Mutating a minibinder against a Providencia HEAT repeat protein

The target, a HEAT repeat domain-containing protein from Providencia, possibly a single domain of it: MDKVIVGMLTKLTFRVNDEIKIAAISALGDFKATIEYNDAIIRIIDLCQDPNKEVAVSAINTLSKLSIYFLHSSLPKH

The starting design, an 84-residue minibinder: EEEEEIIEEIEELFEELEEMLAELAEKGGSKRERRLVLFLKMKLVILKARQRYADETDDPGEYLKIIRQQAKPLKRMLKEMLKA

Predicted starting complex, target first:
Amino acid sequence: MDKVIVGMLTKLTFRVNDEIKIAAISALGDFKATIEYNDAIIRIIDLCQDPNKEVAVSAINTLSKLSIYFLHSSLPKH
Amino acid sequence: EEEEEIIEEIEELFEELEEMLAELAEKGGSKRERRLVLFLKMKLVILKARQRYADETDDPGEYLKIIRQQAKPLKRMLKEMLKA
């Protein structure tokens, strides 16, 4: 279930519509299981450089949330 | 001018961190080691973002000092990983 959810949200970050991107980025940040999927994390890192400031800021905020989960979740778990 | 000196120090720290991250990525390692490298990359990206917006804060100089303070532990961690 978690893989399907994270995968779907990550795919939505590739949509052209910036509002959909921002919503998907925010949802990834609210979902702790996201830290278990390297491709999702890498995508969010890439989005931190998005030319749209609102997308970039959303990605930075989400990355900050995920880094906290990452630390508490212990790196050895994966 | 003091802010300029801090900015230069931060930029040097970021360059060092990026080089060490690239070296660790090229060296390769276990899945655990690669995830730790990814985590440290996340932290560096966040610090770079904080520097980019520092001049939008009430006290840019203080904010830059915090960024420098947070970047130094990352350098220490990367040095330890390179020793392995």

The site was a largely helical surface of the target, with a hydrophobic stretch formed by Ile41, Ile45, Cys48, Ile60, Leu63, Leu66 and Phe70, and polar residues such as Asn38, Lys53, Ser64 and Ser67 alongside. The binder met it with helix 2, from Arg35 at one end, through Met42 and Ile46, to Glu56, which formed a salt bridge with target Lys53. All structures and changes in binding described here came from computation, with no experimental measurement. Each mutant was compared with the baseline, the best design up to that point. Mutations always refer to the binder.

1. The mutation p.Lys31Glu was predicted to leave binding about the same, so the baseline stood. Neither side chain at this helix 2 position held a steady contact with the target, which probably explains why reversing the charge mattered little. Elsewhere, binder Leu38 reached target Phe70, while binder Leu36 lost target Leu75.

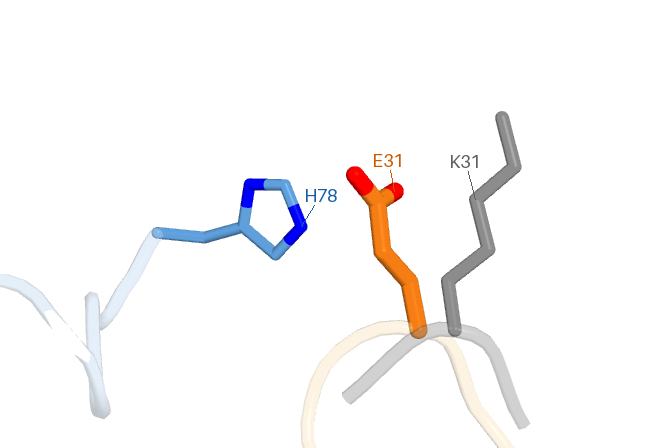
The p.Lys31Glu mutation near target His78, with the old side chain in gray, the new one in orange and the target in blue. Dashes in these pictures mark polar contacts in a single prediction; the text counts only contacts that most of the models share.

2. With p.Leu38Tyr, binding was predicted to diminish, and the mutation was dropped. The leucine had rested against target Asn38 and Ile41. The mutant could not be placed reliably on the target, so the tyrosine's contacts were unknown, but a rigid ring may have been too bulky here.

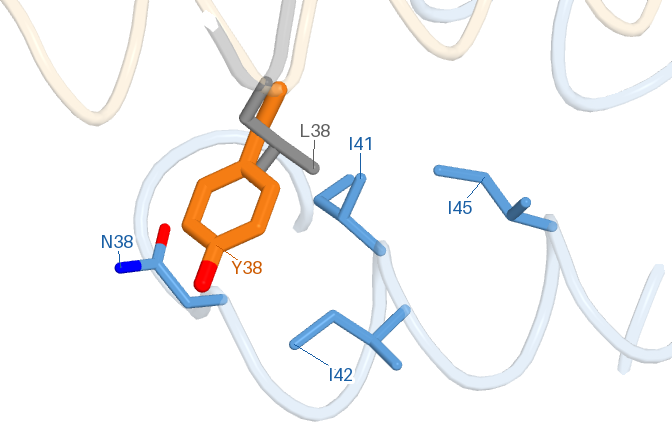
The p.Leu38Tyr mutation with target Asn38, Ile41, Ile42 and Ile45.

3. At the same position, p.Leu38Phe was also predicted to diminish binding and was discarded. Again there was no trustworthy model of the complex. Since phenylalanine lacks tyrosine's hydroxyl, the ring itself seemed the likelier difficulty beside target Asn38 and Ile41.

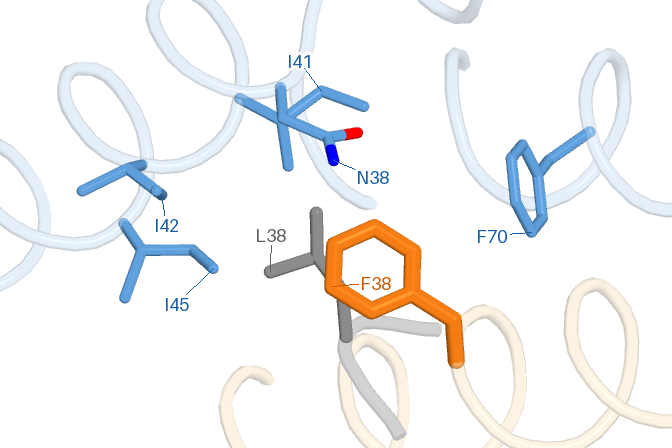
The p.Leu38Phe mutation with target Asn38, Ile41, Ile42, Ile45 and Phe70.

4. Together, p.Val45Ala and p.Glu56Asp were predicted to make little difference to binding, and neither was kept. Binder Val45 had touched target Cys48 and Leu63, and binder Glu56 had paired with target Lys53. Both side chains became shorter, with the negative charge preserved, but the docking was too uncertain to say whether those interactions survived.

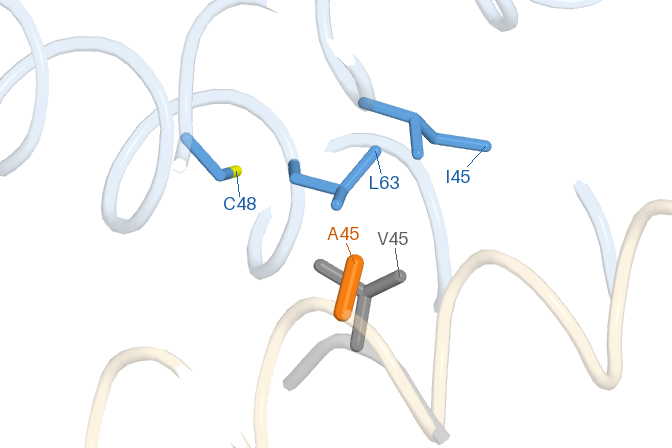
The p.Val45Ala mutation with target Ile45, Cys48 and Leu63.

5. The mutation p.Arg35Tyr was predicted to diminish binding, leaving the baseline in place. The arginine had hydrogen-bonded to target Asn38 and the backbone of target Ile35, while lying against target Phe70. Tyrosine could plausibly meet an aromatic ring but would struggle to replace a long, flexible hydrogen-bond donor. That remained an inference, as the mutant's binding mode was unresolved.

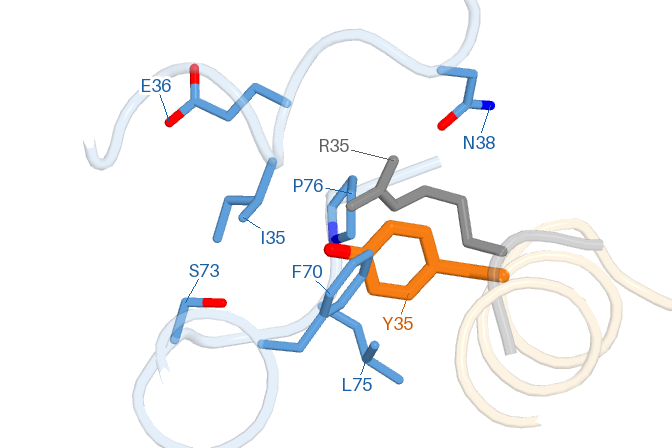
The p.Arg35Tyr mutation with target residues including Ile35, Glu36, Asn38 and Phe70.

6. Binding was predicted to diminish with p.Met42Glu, which was set aside. The methionine had nestled among target Ile41, Ile45, Leu63, Leu66, Ser67 and Phe70. No dependable arrangement emerged for the mutant, but burying a carboxylate in such greasy surroundings would be expected to cost a good deal in lost hydration.

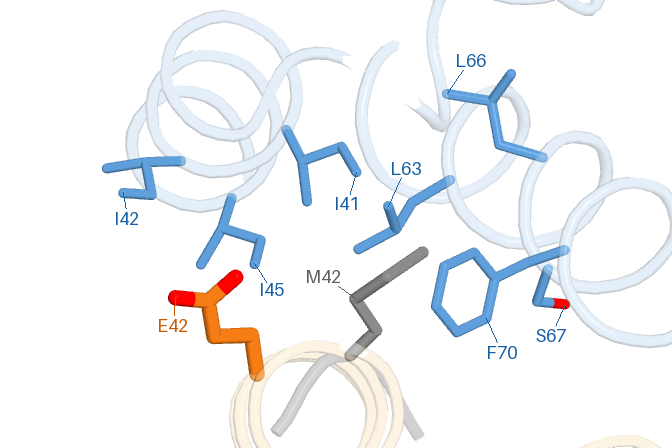
The p.Met42Glu mutation with target residues including Ile41, Ile45, Leu63, Leu66 and Phe70.

7. The pair p.Arg35Lys and p.Leu38Met left predicted binding roughly level and was not adopted. Lysine retained a long, positive side chain where arginine had bonded to target Ile35 and Asn38, and methionine offered a flexible hydrophobe in place of the leucine beside target Ile41. These conservative changes seemed better tolerated than rings, although they were tested only together and their placement was uncertain.

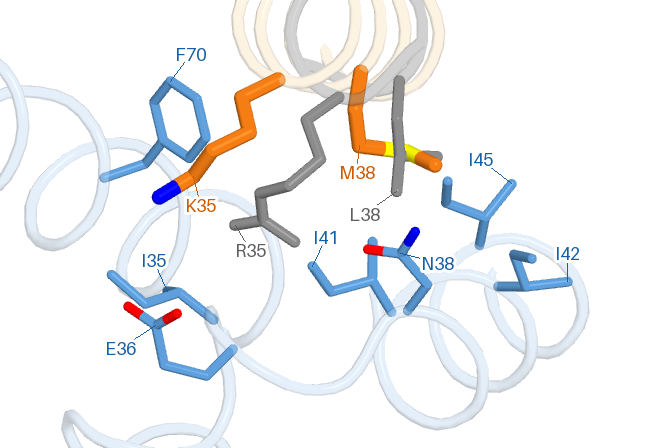
The p.Arg35Lys and p.Leu38Met mutations with target residues including Ile35, Asn38, Ile41 and Phe70.

8. The mutation p.Ala49Gly was predicted to boost binding, and this mutant became the baseline. The alanine had leaned on target Ile60, which the glycine only grazed. Meanwhile binder Arg50 gained a hydrogen bond to target Ser64, and binder Leu36 lost target Leu75. Glycine usually destabilizes a helix, but removing the methyl group may have let this one settle into a position that suited the new bond.

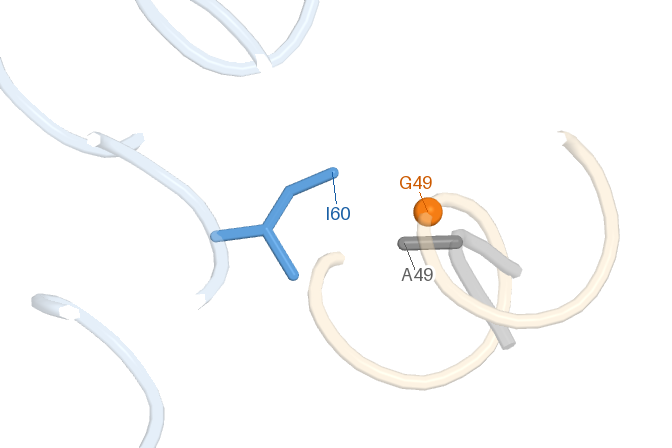
The p.Ala49Gly mutation with target Ile60.

9. Combining p.Phe39Gly with p.Ala84Gln was predicted to boost binding, and both were carried forward. Binder Phe39 had covered target Ser67, Phe70 and Leu71, whereas the glycine merely brushed Phe70. Residue 84, at the binder's C terminus, had no lasting target contact in either form. The lost packing did not explain the gain. Relief of crowding was possible, but neither mutation could be credited alone.

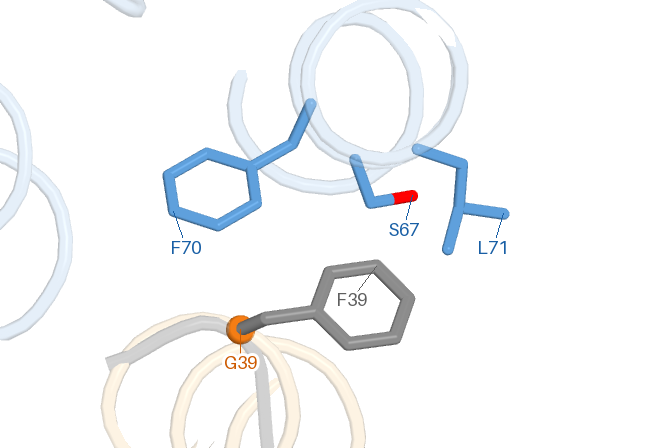
The p.Phe39Gly mutation with target Ser67, Phe70 and Leu71.

10. For p.Tyr63Thr, predicted binding was essentially unchanged, and the tyrosine stayed. This position lay on helix 3 and engaged the target with neither side chain, consistent with the indifference to losing a large ring.

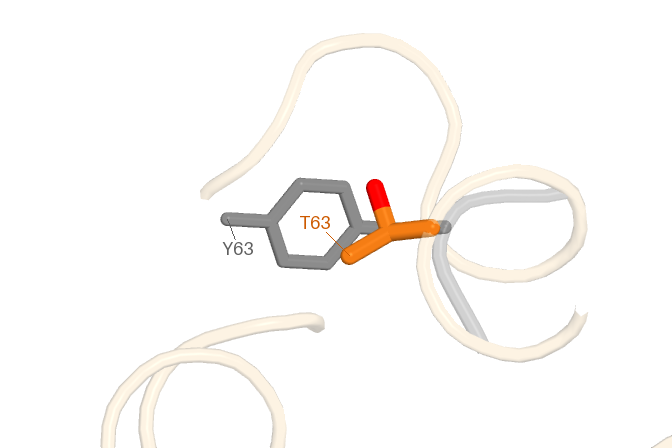
The p.Tyr63Thr mutation, with no target residue near enough to be drawn.

11. The double mutation p.Leu36Lys and p.Gln51Asn was predicted to boost binding and gave the next baseline. Both positions were on helix 2, but neither held a stable target contact before or after. Lysine may have suited a water-facing position better than leucine, though the contacts offered no explanation and the two effects were not separated.

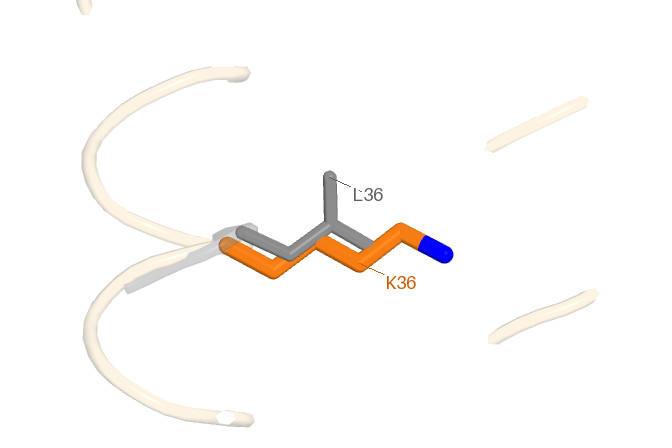
The p.Leu36Lys mutation, with no target residue within drawing range.

12. Together, p.Ile46Leu and p.Tyr53Phe were predicted to diminish binding sharply, and both were rejected. Binder residue 46 still met target Leu63 and Ser64, and the ring at binder position 53 still lay against target Lys53, Val57 and Ile60. The contacts therefore did not account for the drop, and this mutant could not apportion it between altered branching and a missing hydroxyl.

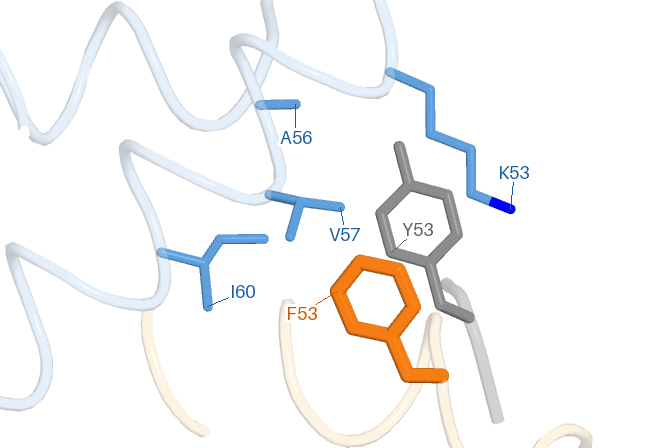
The p.Tyr53Phe mutation with target Lys53, Ala56, Val57 and Ile60.

13. On its own, p.Val45Ala was predicted to have little effect on binding, so the valine remained. It had touched target Ile45, Cys48 and Leu63, of which alanine kept only Ile45. Binder Met42 also picked up target Ile45 as binder Lys41 let it go. As in mutant 4, the valine's extra bulk appeared dispensable.

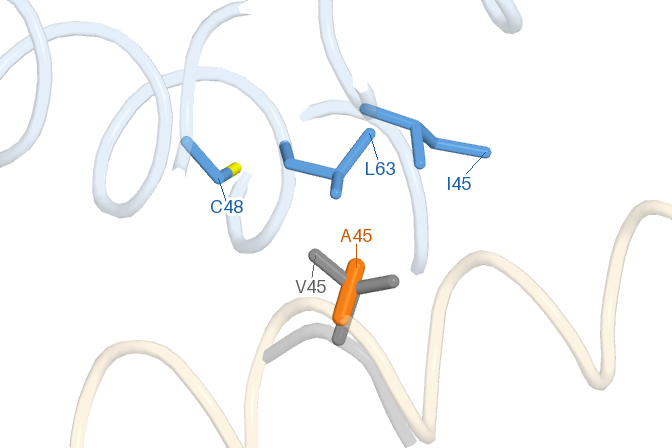
The p.Val45Ala mutation beside target Ile45, Cys48 and Leu63.

14. Alone, p.Ile46Leu was predicted to diminish binding greatly and was not retained. The leucine kept target Leu63 and Ser64 and even reached target Ile60, so a simple loss of contact was not the cause. Isoleucine branches nearer the backbone than leucine, and that shape perhaps fitted this surface better. This change was enough to produce a drop like that of mutant 12.

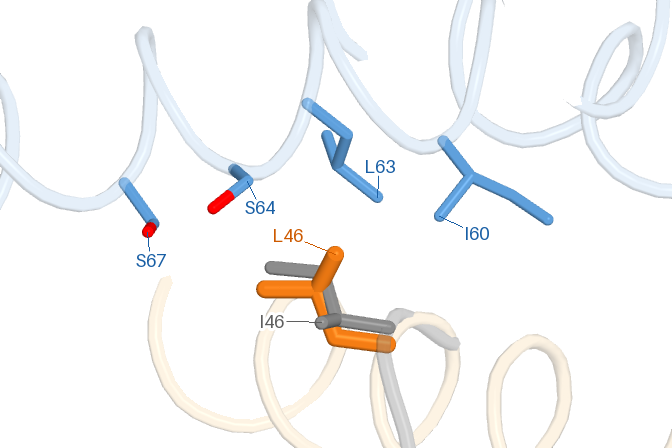
The p.Ile46Leu mutation with target Ile60, Leu63, Ser64 and Ser67.

15. A boost in binding was predicted for p.Glu3Val, which joined the baseline. Neither residue at this helix 1 position had a persistent target contact. Removing a charge from the very acidic N terminus might have acted indirectly, but the interface gave no reason for the gain.

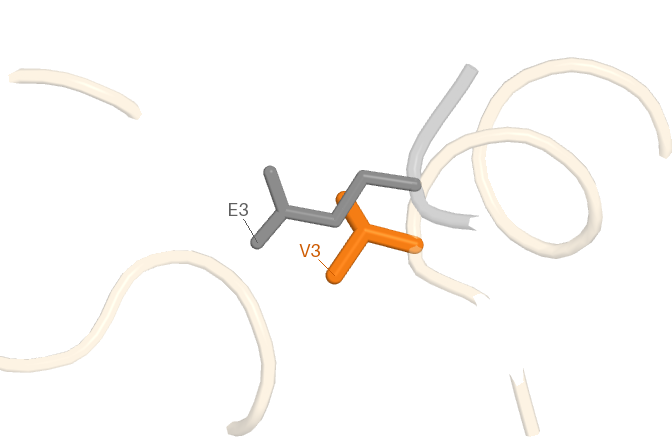
The p.Glu3Val mutation, with no target residue close enough to show.

16. By itself, p.Tyr53Phe was predicted to diminish binding, and the tyrosine was kept. Both rings lay against target Lys53, Val57 and Ile60. The hydroxyl thus seemed useful, perhaps for its polarity near the lysine or solvent, although no hydrogen bond to the target was identified for it.

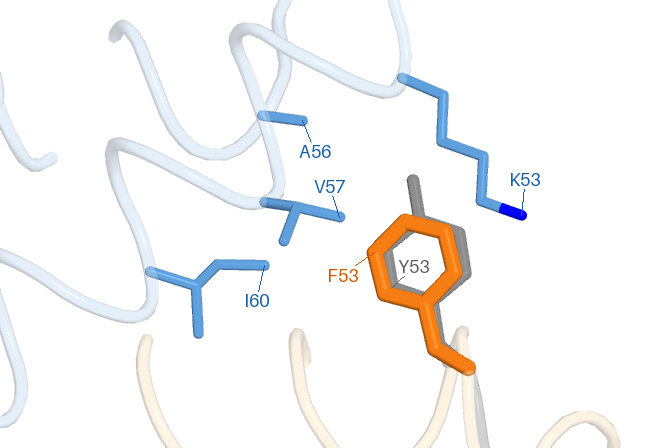
The p.Tyr53Phe mutation beside target Lys53, Ala56, Val57 and Ile60.

17. Tried on the baseline carrying Val3, p.Ile46Leu was again predicted to diminish binding steeply and was rejected. Contacts with target Leu63 and Ser64 persisted, but binder Arg50 lost its hydrogen bond to Ser64. That loss had not appeared in the earlier Leu46 mutants, so a poorer fit of the side chain remained the more consistent inference.

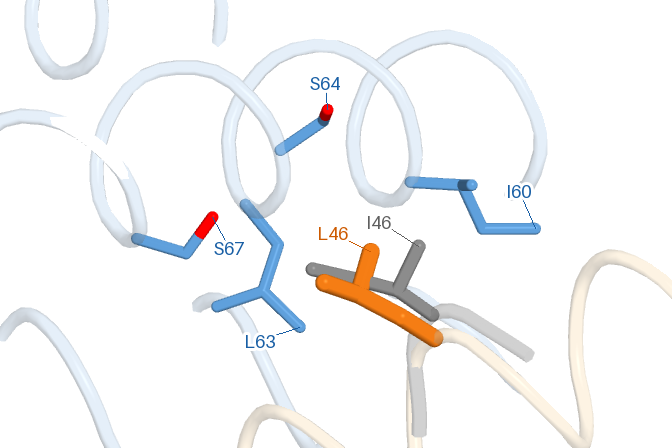
The p.Ile46Leu mutation beside target Ile60, Leu63, Ser64 and Ser67.

The best design overall was mutant 15, which carried p.Glu3Val, p.Leu36Lys, p.Phe39Gly, p.Ala49Gly, p.Gln51Asn and p.Ala84Gln. It was predicted to bind far better than the starting design, with a confidently modelled interface.

Its sequence: EEVEEIIEEIEELFEELEEMLAELAEKGGSKRERRKVLGLKMKLVILKGRNRYADETDDPGEYLKIIRQQAKPLKRMLKEMLKQ

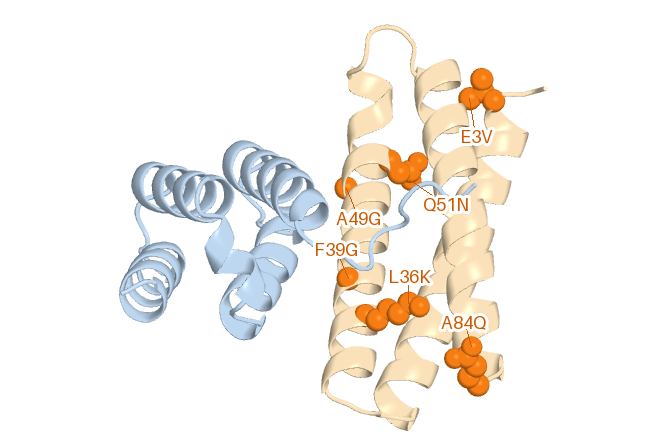
The final complex, with the target in pale blue, the binder in pale orange and the side chains that differ from the start as orange spheres.

Against this target, the predictions favored a helix with a hydrophobic center and polar contacts toward its ends. At the center, binder Met42 sat among target Ile41, Leu63, Leu66 and Phe70, and binder Ile46 met target Leu63 and Ser64. Binder position 38 suited a non-aromatic hydrophobe, while position 45 accepted valine or alanine. At one end, binder Arg35 bonded to the backbone of target Ile35. At the other, binder Tyr53 covered target Lys53, Val57 and Ile60, and binder Glu56 paired with that lysine. Binder Lys41 touched target Ile45, and binder Arg50 and Arg52 bonded to target Ser64 and the Cys48 backbone, though these positions were never varied.

More bulk was not always preferred: glycine was favored at binder position 49 and, alongside another mutation, at 39. The predictions argued against rings at binder position 38, tyrosine at 35, a negative charge at 42, phenylalanine at 53 and, most strongly, leucine at 46.